# Shaping a minibinder against a Campylobacterales nuclease

An arginine in a loop of the target meets the starting binder with both backbone and side chain, offering a hydrogen bond through one and a salt bridge through the other. The target is a Phage-Barnase-EndoU-ColicinE5/D-RelE like nuclease 2 domain-containing protein from Campylobacterales, possibly a single domain of it.

Target sequence: MSEKVWPLLRFKADNDDELKEMYKKVYIDEYVNQEIYDFNGKRVIFPYSQFEHAFSESSNYKTSNGYHDIPFSKKRARYLLWIKKVIMKDTGNIDYKLEYRSEMKTKKGKKVTVRIYAVIDERYIVVLDQKENKLYFVTGIPHDKNSYKRMVERSALLKQEKVPSSLGD

Starting minibinder, 74 residues: QISIAAYVTEEDLREFEAFLGSFLRYFKENGLKELTLDDFEKFAKENVGGDEDKYDIYYYFFRQYLRRRRRAAQ

A model of the two together, with the target as the first chain:
């Protein structure tokens, strides 16, 4: 179907508020209101409220202590459709190098197991939190050298489960 | 106002092709031997300034260029 890369999602809008609402509608329709599973068959929950956090940014990550002072990130939003593709390994005919990794992070004083799905060629990262037998969407981070470097330094590569060829690819 | 979903525009591609030409001249003038994302990112940051939208689109197109170049070399 597509060329040799996954497409970006773009809209034309009069202002950032209108643009944000257009991306939010797609997030709801394609993620919140869908039953999504990762390539291992584990249920992935996309909370309605997570859009605001996942598509905002911190202008200074070292001093922000996790606070996002950029309320809407067009950069992150353009990759909205990549999130599902990478967690499902839906590469089609594209020869992306994918990694599945894990790390333990402390969030609000609690340790959380984090699952990381990366498109290595593109430095694209999807982050999910594991809670019980489910995964919860946290964010998708396109081509941020610091985030990518920290992922490589702090996470461990997990052995991938084999996907039966009859499930497609 | 009319809002549309778009994948890539012809204008974006034309602008990128001109920018790619500028980067390849920089690459040659600085004696670089291998096309890398790091060198492209440095050049793009210095030359598109604070236009984050343009930078992100150029990064996307440059990745496509590298993939095509790799396949052509096989």
């Amino acid at each position: 179907m597509s060329e040799k890369v996954w497409p970006l999602l773009r809209f034309k809008a009069d202002n950032d508020d209108e643009l944000k609402e257009m991306y939010k509608k797609v997030y709801i329709d394609e993620y919140v209101n869908q039953e999504i599973y990762d390539f291992n068959g584990k249920r992935v929950i996309f909370p309605y409220s997570q859009f605001e956090h996942a598509f905002s940014e911190s202008s200074n990550y070292k001093t922000s202590n996790g606070y996002h002072d950029i309320p809407f990130s067009k950069k992150r939003a353009r990759y909205l459709l990549w999130i599902k593709k990478v967690i499902m390994k839906d590469t089609g005919n594209i020869d992306y190098k994918l990694e599945y990794r894990s790390e333990m992070k402390t969030k609000k004083g609690k340790k959380v197991t984090v699952r990381i799905y990366a498109v290595i060629d593109e430095r694209y990262i999807v982050v999910l939190d594991q809670k019980e037998n489910k995964l919860y969407f946290v964010t998708g981070i396109p081509h941020d050298k610091n985030s990518y470097k920290r992922m490589v330094e702090r996470s461990a590569l997990l052995k991938q489960e084999k996907v039966p060829s009859s499930l497609g690819d | 106002q009319i809002s549309i979903a778009a994948y890539v525009t012809e204008e974006d591609l034309r602008e990128f092709e001109a920018f790619l030409g500028s980067f390849l001249r920089y690459f040659k003038e600085n004696g670089l031997k291998e096309l890398t994302l790091d060198d492209f990112e440095k050049f793009a940051k210095e030359n598109v300034g604070g236009d984050e939208d343009k930078y992100d689109i150029y990064y996307y197109f440059f990745r496509q260029y590298l993939r095509r170049r790799r396949r052509a070399a096989q």

Every structure and outcome here is a computed view of the interface, and none is a laboratory measurement. Each variant is made from the parent, the best design so far, and compared with it. Substitutions carry forward only when a variant becomes the parent.

## E41Q and R70Y

Problem: Binder Glu41, in helix 2, forms a salt bridge with target Arg123, while Arg70, in helix 3, grazes target Asp95. What do E41Q and R70Y do?

Solution: The variant ranks worse, and its position on the target is uncertain. Losing the charge that pairs with Arg123 is a plausible cause, though R70Y may contribute.

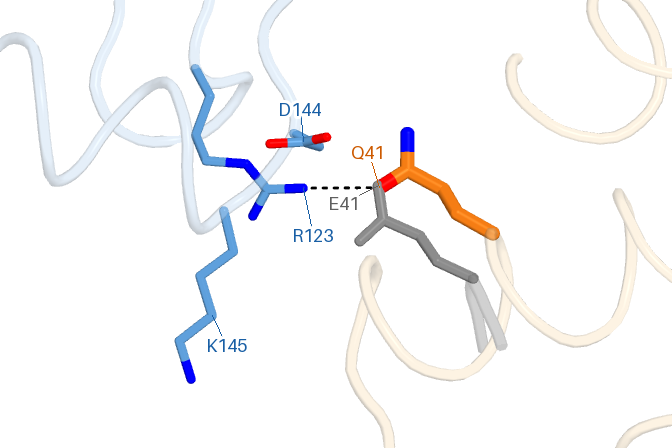
E41Q near target Arg123, Asp144 and Lys145, with the old side chain gray, the new one orange and target residues blue. Only one of the repeated predictions is pictured each time, with dashes for its possible hydrogen bonds; the text follows the consensus of the predictions, so the two can differ.

## E41Y and D56N

Problem: Binder Asp56, in helix 3, lies against target Lys75 and His143 and pairs with Arg78. What if D56N accompanies E41Y, which replaces the partner of target Arg123?

Solution: The pair is predicted to impair binding. No reliable complex emerges, perhaps because each substitution takes an acid away from a target arginine.

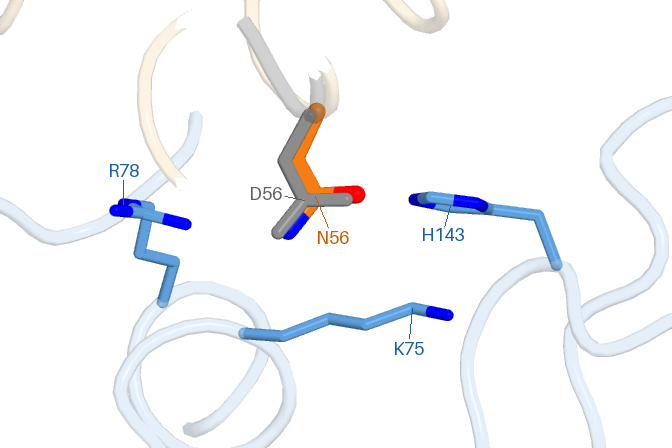
D56N, overlaid on the parent's pose, with target Lys75, Arg78 and His143.

## I57L and Y60F

Problem: In binder helix 3, Ile57 touches target Arg10, while Tyr60 rests on target Val5 and Leu8 and hydrogen-bonds to the Trp6 backbone. How do I57L and Y60F fare?

Solution: They rank worse, leaving the binder's placement unresolved. Phenylalanine lacks the hydroxyl for that hydrogen bond, a likely cost, although leucine's different branching could also matter.

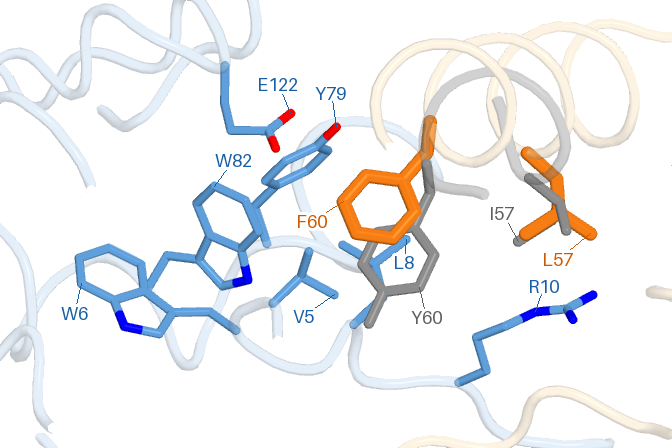
Y60F and I57L among target residues including Val5, Trp6, Leu8 and Arg10.

## I4W and R71D

Problem: Ile4, in the binder's opening loop, brushes target Phe11. Arg71, in helix 3, sits against the like-charged target Lys4. What follows from I4W and R71D?

Solution: The ranking is essentially unchanged, so the parent stays. Trp4 reaches target Pro7 and Leu81, and Asp71 forms a salt bridge with Lys4. Binder Tyr7 also meets target Arg10, and binder Arg68 meets Lys4. These contacts do not explain the lack of gain.

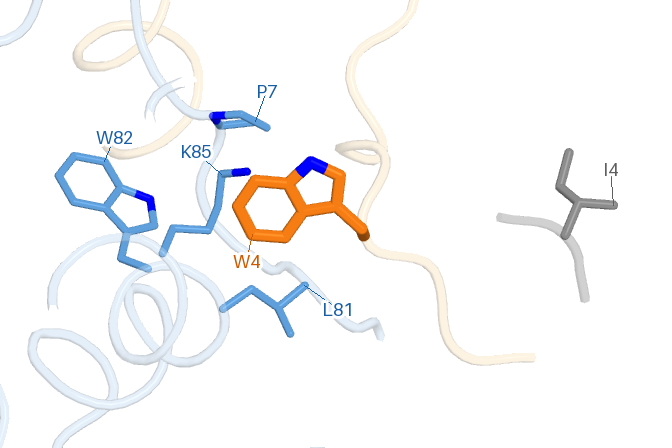
I4W, with the parent overlaid on the new pose, near target Pro7, Leu81, Trp82 and Lys85.

## D38S and Y55I

Problem: Binder Asp38, in helix 2, pairs with target Lys145, whereas Tyr55, in helix 3, has no lasting target contact. Where do D38S and Y55I leave the design?

Solution: It ranks worse and has no dependable pose. Serine cannot supply the salt bridge, and Y55I might separately disturb the binder's own packing.

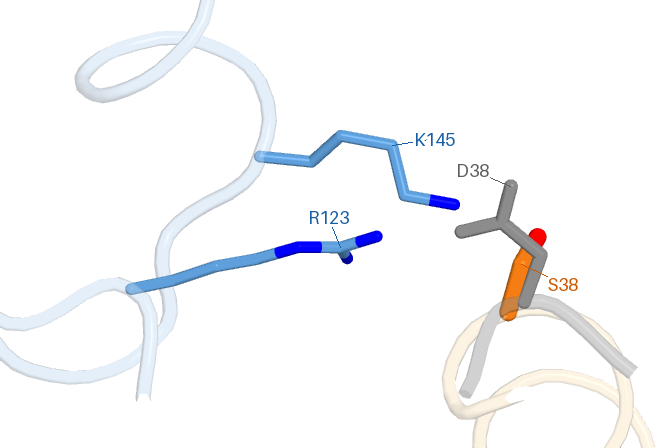
D38S, overlaid on the parent's pose, with target Arg123 and Lys145.

## Y59M and Q64Y

Problem: Along binder helix 3, Tyr59 leans on target His143 and Gln64 on target Val5. What is the effect of Y59M with Q64Y?

Solution: Together they are predicted to impair binding, and the arrangement of the complex is unclear. A bulky ring may fit poorly beside Val5, but this variant cannot separate the substitutions.

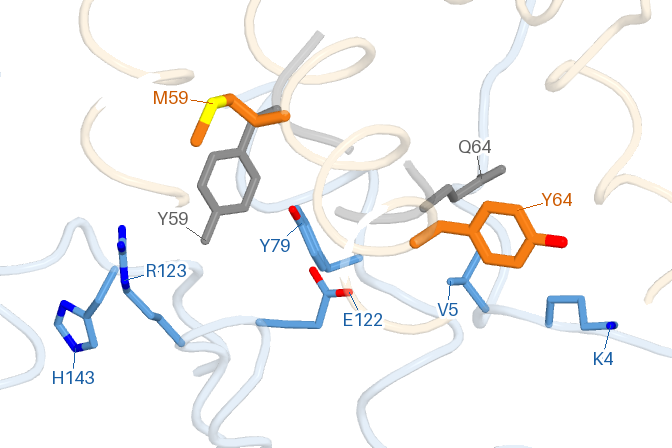
Q64Y and Y59M with target residues including Val5 and His143.

## R63P and R68A

Problem: Binder Arg63, in helix 3, hydrogen-bonds to the backbone of target Asp121 and both touches and pairs with Glu122. Nearby Arg68 has no consistent target partner. What happens with R63P and R68A?

Solution: The variant ranks far better and becomes the parent. Pro63 still touches Glu122, and Ala68 stays clear of the target. Binder Arg70 gains a salt bridge to Asp121, while Arg67 loses its bridges to target Asp95 and Asp121 and rests against Asp95 instead. Binder Tyr60 trades target Val5 for Trp82. Proline usually disrupts helices, so a local bend may let this one seat differently, though neither substitution is tested alone.

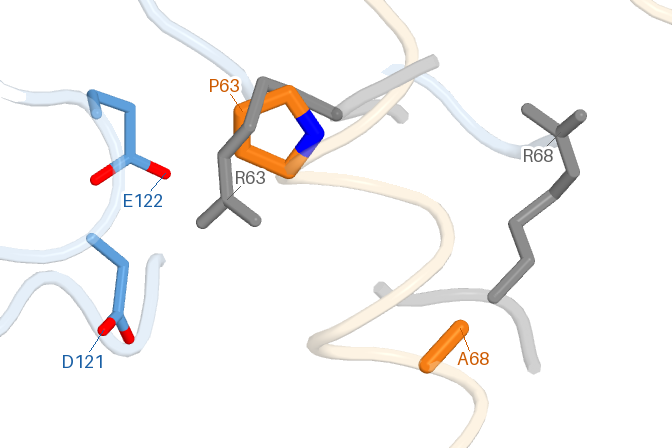
R63P and R68A with target Asp121 and Glu122.

## Y7L and R67Y

Problem: Binder loop residue Tyr7 lies on target Pro7. Arg67, in helix 3, contacts target Asp95 and Tyr96 and pairs with Glu122. How does the design respond to Y7L and R67Y?

Solution: It ranks far worse, with no trustworthy placement. The loss of arginine's charge, of the ring against Pro7, or of both could be responsible.

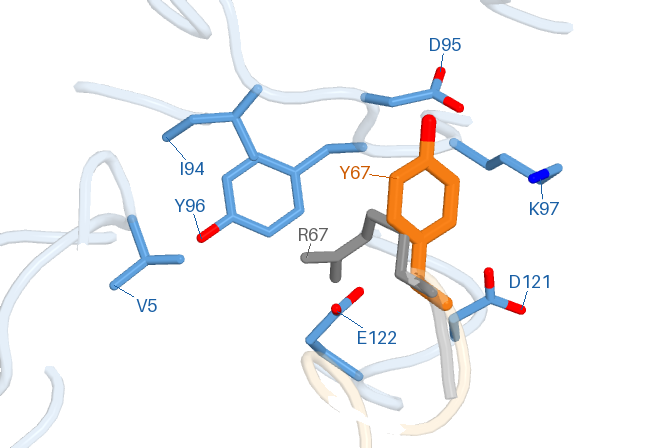
R67Y, overlaid on the parent's pose, with target residues including Asp95, Tyr96 and Glu122.

## Q1M and F16L

Problem: Neither Gln1, at the binder's tip, nor Phe16, in helix 1, touches the target steadily. What should we expect of Q1M and F16L?

Solution: They are predicted to impair binding severely, and the pose is uncertain. Interface contacts do not explain this; Phe16 may support the binder's fold.

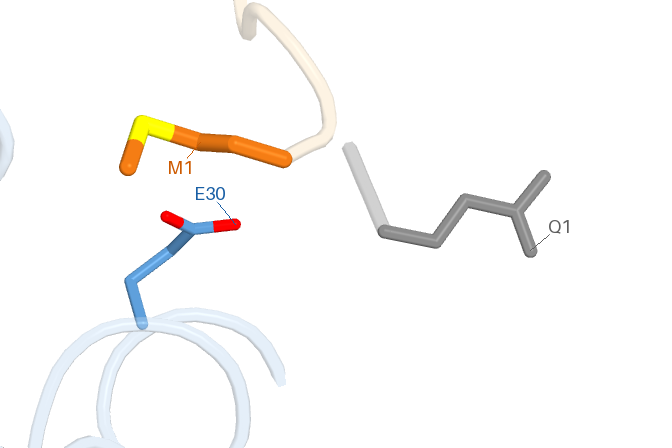
Q1M, overlaid on the parent's pose, with target Glu30.

## D12Q and E17N

Problem: In binder helix 1, Asp12 forms a salt bridge with target Arg10, and Glu17 skims target Met1. What comes of neutralizing both with D12Q and E17N?

Solution: The design ranks far worse and cannot be placed reliably. Leaving Arg10 without its acidic partner seems the likelier cause, since the Glu17 contact is marginal.

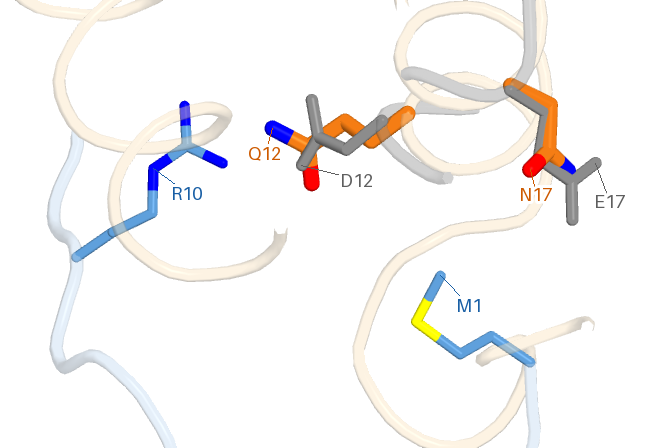
D12Q and E17N, overlaid on the parent's pose, with target Met1 and Arg10.

## D38E and D53E

Problem: Binder Asp38 now pairs with target Arg123 and Lys145, and Asp53, in helix 3, with target Lys74 and Arg78. What do the longer acids of D38E and D53E bring?

Solution: This variant ranks far worse, without a convincing complex. Charge is preserved, which suggests that side-chain reach matters at one or both positions.

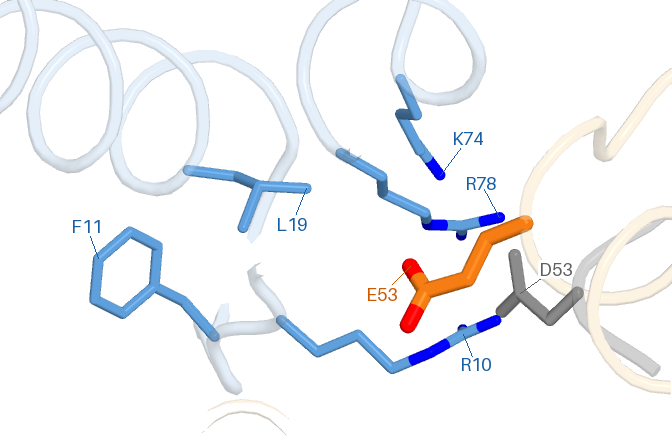
D53E with target residues including Arg10, Lys74 and Arg78.

## Y7M and F61E

Problem: Binder Tyr7 rests on target Pro7, while Phe61, in helix 3, makes no regular target contact. How do Y7M and F61E compare with the parent?

Solution: They rank worse. Met7 keeps the Pro7 contact, binder Tyr60 joins it there, and binder Asp38 settles against target Lys145. Binder Tyr59 leaves target His143 and hydrogen-bonds to the Glu122 backbone. These shifts give no clear explanation, but a charge replacing Phe61 may unsettle the fold.

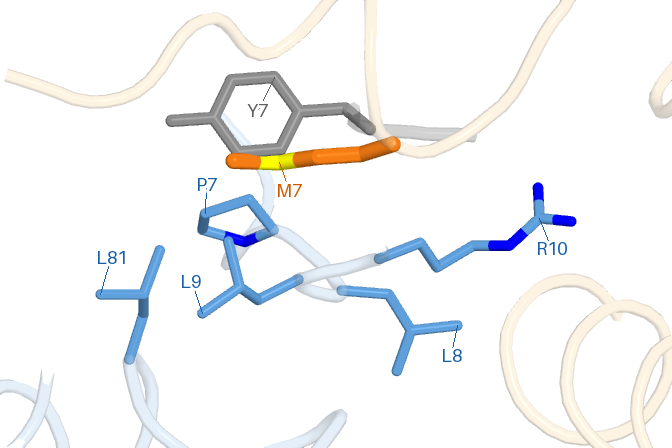
Y7M with target Pro7, Leu8, Leu9, Arg10 and Leu81.

## L13I and Y60H

Problem: Binder Leu13, in helix 1, lacks a steady target partner. Tyr60 hydrogen-bonds to the backbone of target Trp6 and nestles against Leu8 and Trp82. What do L13I and Y60H do?

Solution: They are predicted to impair binding greatly, and no clear pose results. The shorter, more polar histidine may fail to combine tyrosine's hydrogen bond and packing, though L13I could also alter the fold.

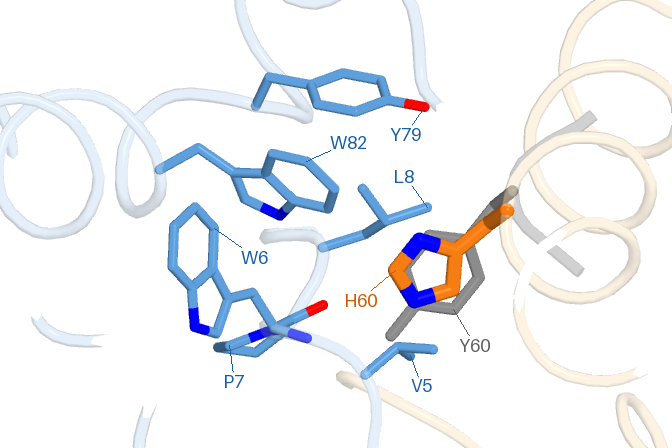
Y60H with target residues including Trp6, Leu8 and Trp82.

## I4L and Y59M

Problem: Binder Ile4 lightly touches target Phe11, and Tyr59 lies against target His143. What happens when I4L accompanies Y59M?

Solution: The pair is predicted to improve binding and is carried forward. Leu4 and Met59 keep those contacts, while binder Tyr7 gains target Leu9 and binder Arg71 pairs with target Glu3. A subtle reseating may account for the gain. The earlier setback with Y59M may therefore reflect Q64Y or the different parent.

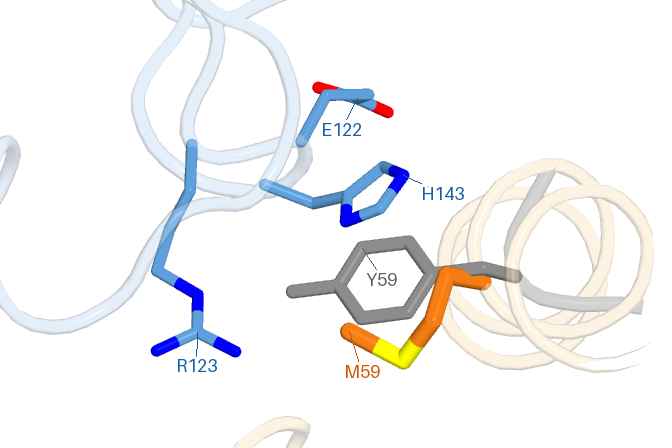
Y59M with target Glu122, Arg123 and His143.

## Y7W and E41K

Problem: Binder Tyr7 contacts target Pro7 and Leu9, while Glu41 pairs with target Arg123 and touches Lys145. Where do Y7W and E41K rank?

Solution: They rank far worse, with the binder's position in doubt. Lysine is probably repelled by these basic neighbors, and tryptophan may crowd the loop.

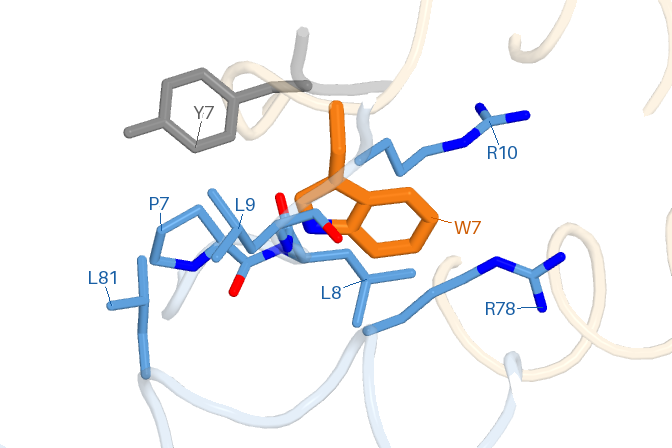
Y7W, overlaid on the parent's pose, with target residues including Pro7 and Leu9.

## E10L and K42D

Problem: Binder Glu10, in helix 1, and Lys42, in helix 2, make no persistent target contacts. What follows from E10L and K42D?

Solution: The variant ranks better and takes over as parent. Asp42 forms a salt bridge with target Lys145, while Leu10 finds no steady partner. Another acid beside this basic patch plausibly helps, although E10L may share the credit.

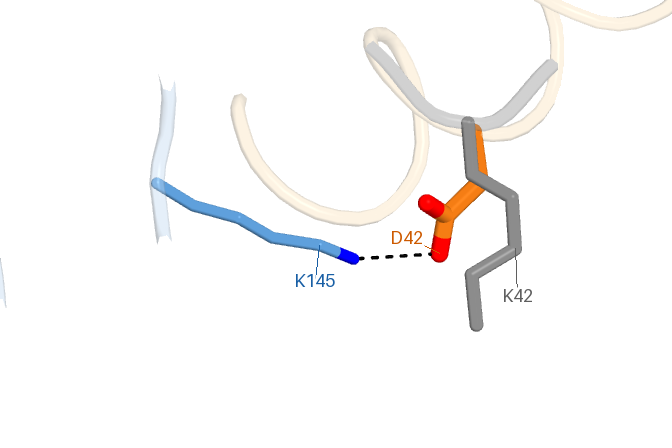
K42D with target Lys145.

## I2V and D56H

Problem: Binder loop residue Ile2 sits against target Val26, Glu30 and Leu81. Asp56 touches target Lys75 and pairs with Arg78. How do I2V and D56H fare?

Solution: They are predicted to impair binding sharply. Val2 has no stable target contact, and His56 keeps Lys75 but lacks the Arg78 bridge. Binder Tyr7, Asp53 and Ile57 also lose their links to target Leu9, Lys74 and Arg10, respectively. A smaller anchor and a missing charge may together loosen the wider interface.

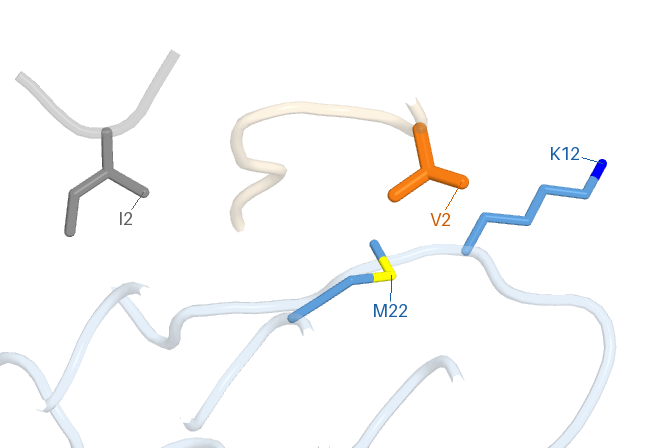
I2V, with the parent overlaid on the new pose, near target Lys12 and Met22.

## L37Q and D42Y

Problem: In binder helix 2, Leu37 lies along target Arg123, and Asp42 pairs with target Lys145. What is the effect of L37Q and D42Y?

Solution: The variant ranks far worse and yields no reliable pose. Glutamine may pack less well against arginine's aliphatic stem, and tyrosine gives up the charge facing Lys145.

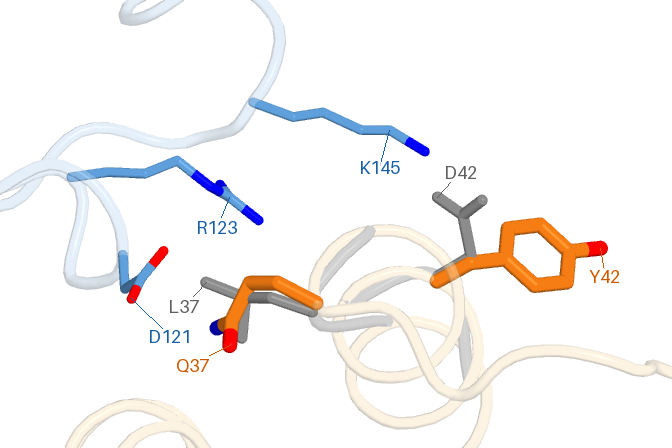
L37Q and D42Y, overlaid on the parent's pose, with target Asp121, Arg123 and Lys145.

## What this target asks of a binder

The best design is the variant that adds E10L and K42D to R63P, R68A, I4L and Y59M. It ranks far better than the start, and its interface is predicted with confidence.

Final sequence: QISLAAYVTLEDLREFEAFLGSFLRYFKENGLKELTLDDFEDFAKENVGGDEDKYDIYMYFFPQYLRARRRAAQ

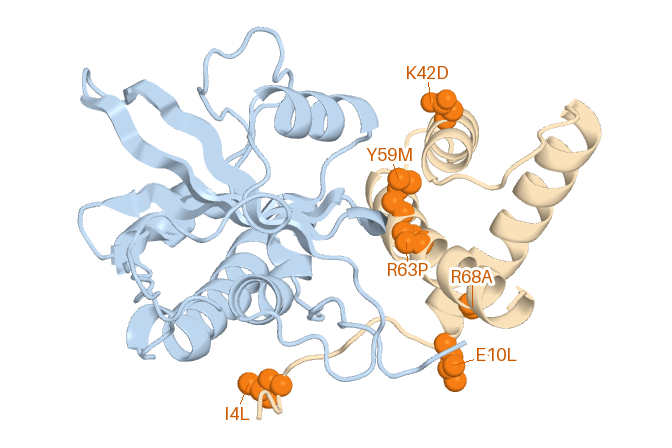
The final complex, with the target pale blue, the binder pale orange and side chains that differ from the start as orange spheres.

Because substitutions come in pairs, lessons about single positions remain inferences. Above all, the predictions favor acids facing the target's basic residues: binder Asp12 at Arg10, Asp38 and Glu41 at Arg123, Asp42 at Lys145, Asp53 at Lys74 and Arg78, and Asp56 at Arg78. Near the end of helix 3 the charges reverse, with binder Arg67 and Arg70 meeting target Glu122 and Asp121.

They also favor tyrosine at binder position 60, bonding to the backbone of target Trp6 while its ring meets Leu8 and Trp82. In the opening loop, Ile2 covers target Val26 and Leu81, Tyr7 covers target Pro7 and Leu9, and the Ala6 backbone pairs with that of target Arg10. Binder Leu37 adds nonpolar packing against target Arg123, and Pro63, introduced with Ala68, suits the spot beside target Glu122.

The predictions disfavor neutralizing or reversing the interface acids, lengthening Asp38 and Asp53 together, and replacing Tyr7 or Tyr60. They also suggest caution with binder Leu13, Phe16 and Phe61, hydrophobic residues that make no steady target contact but may hold the binder in shape.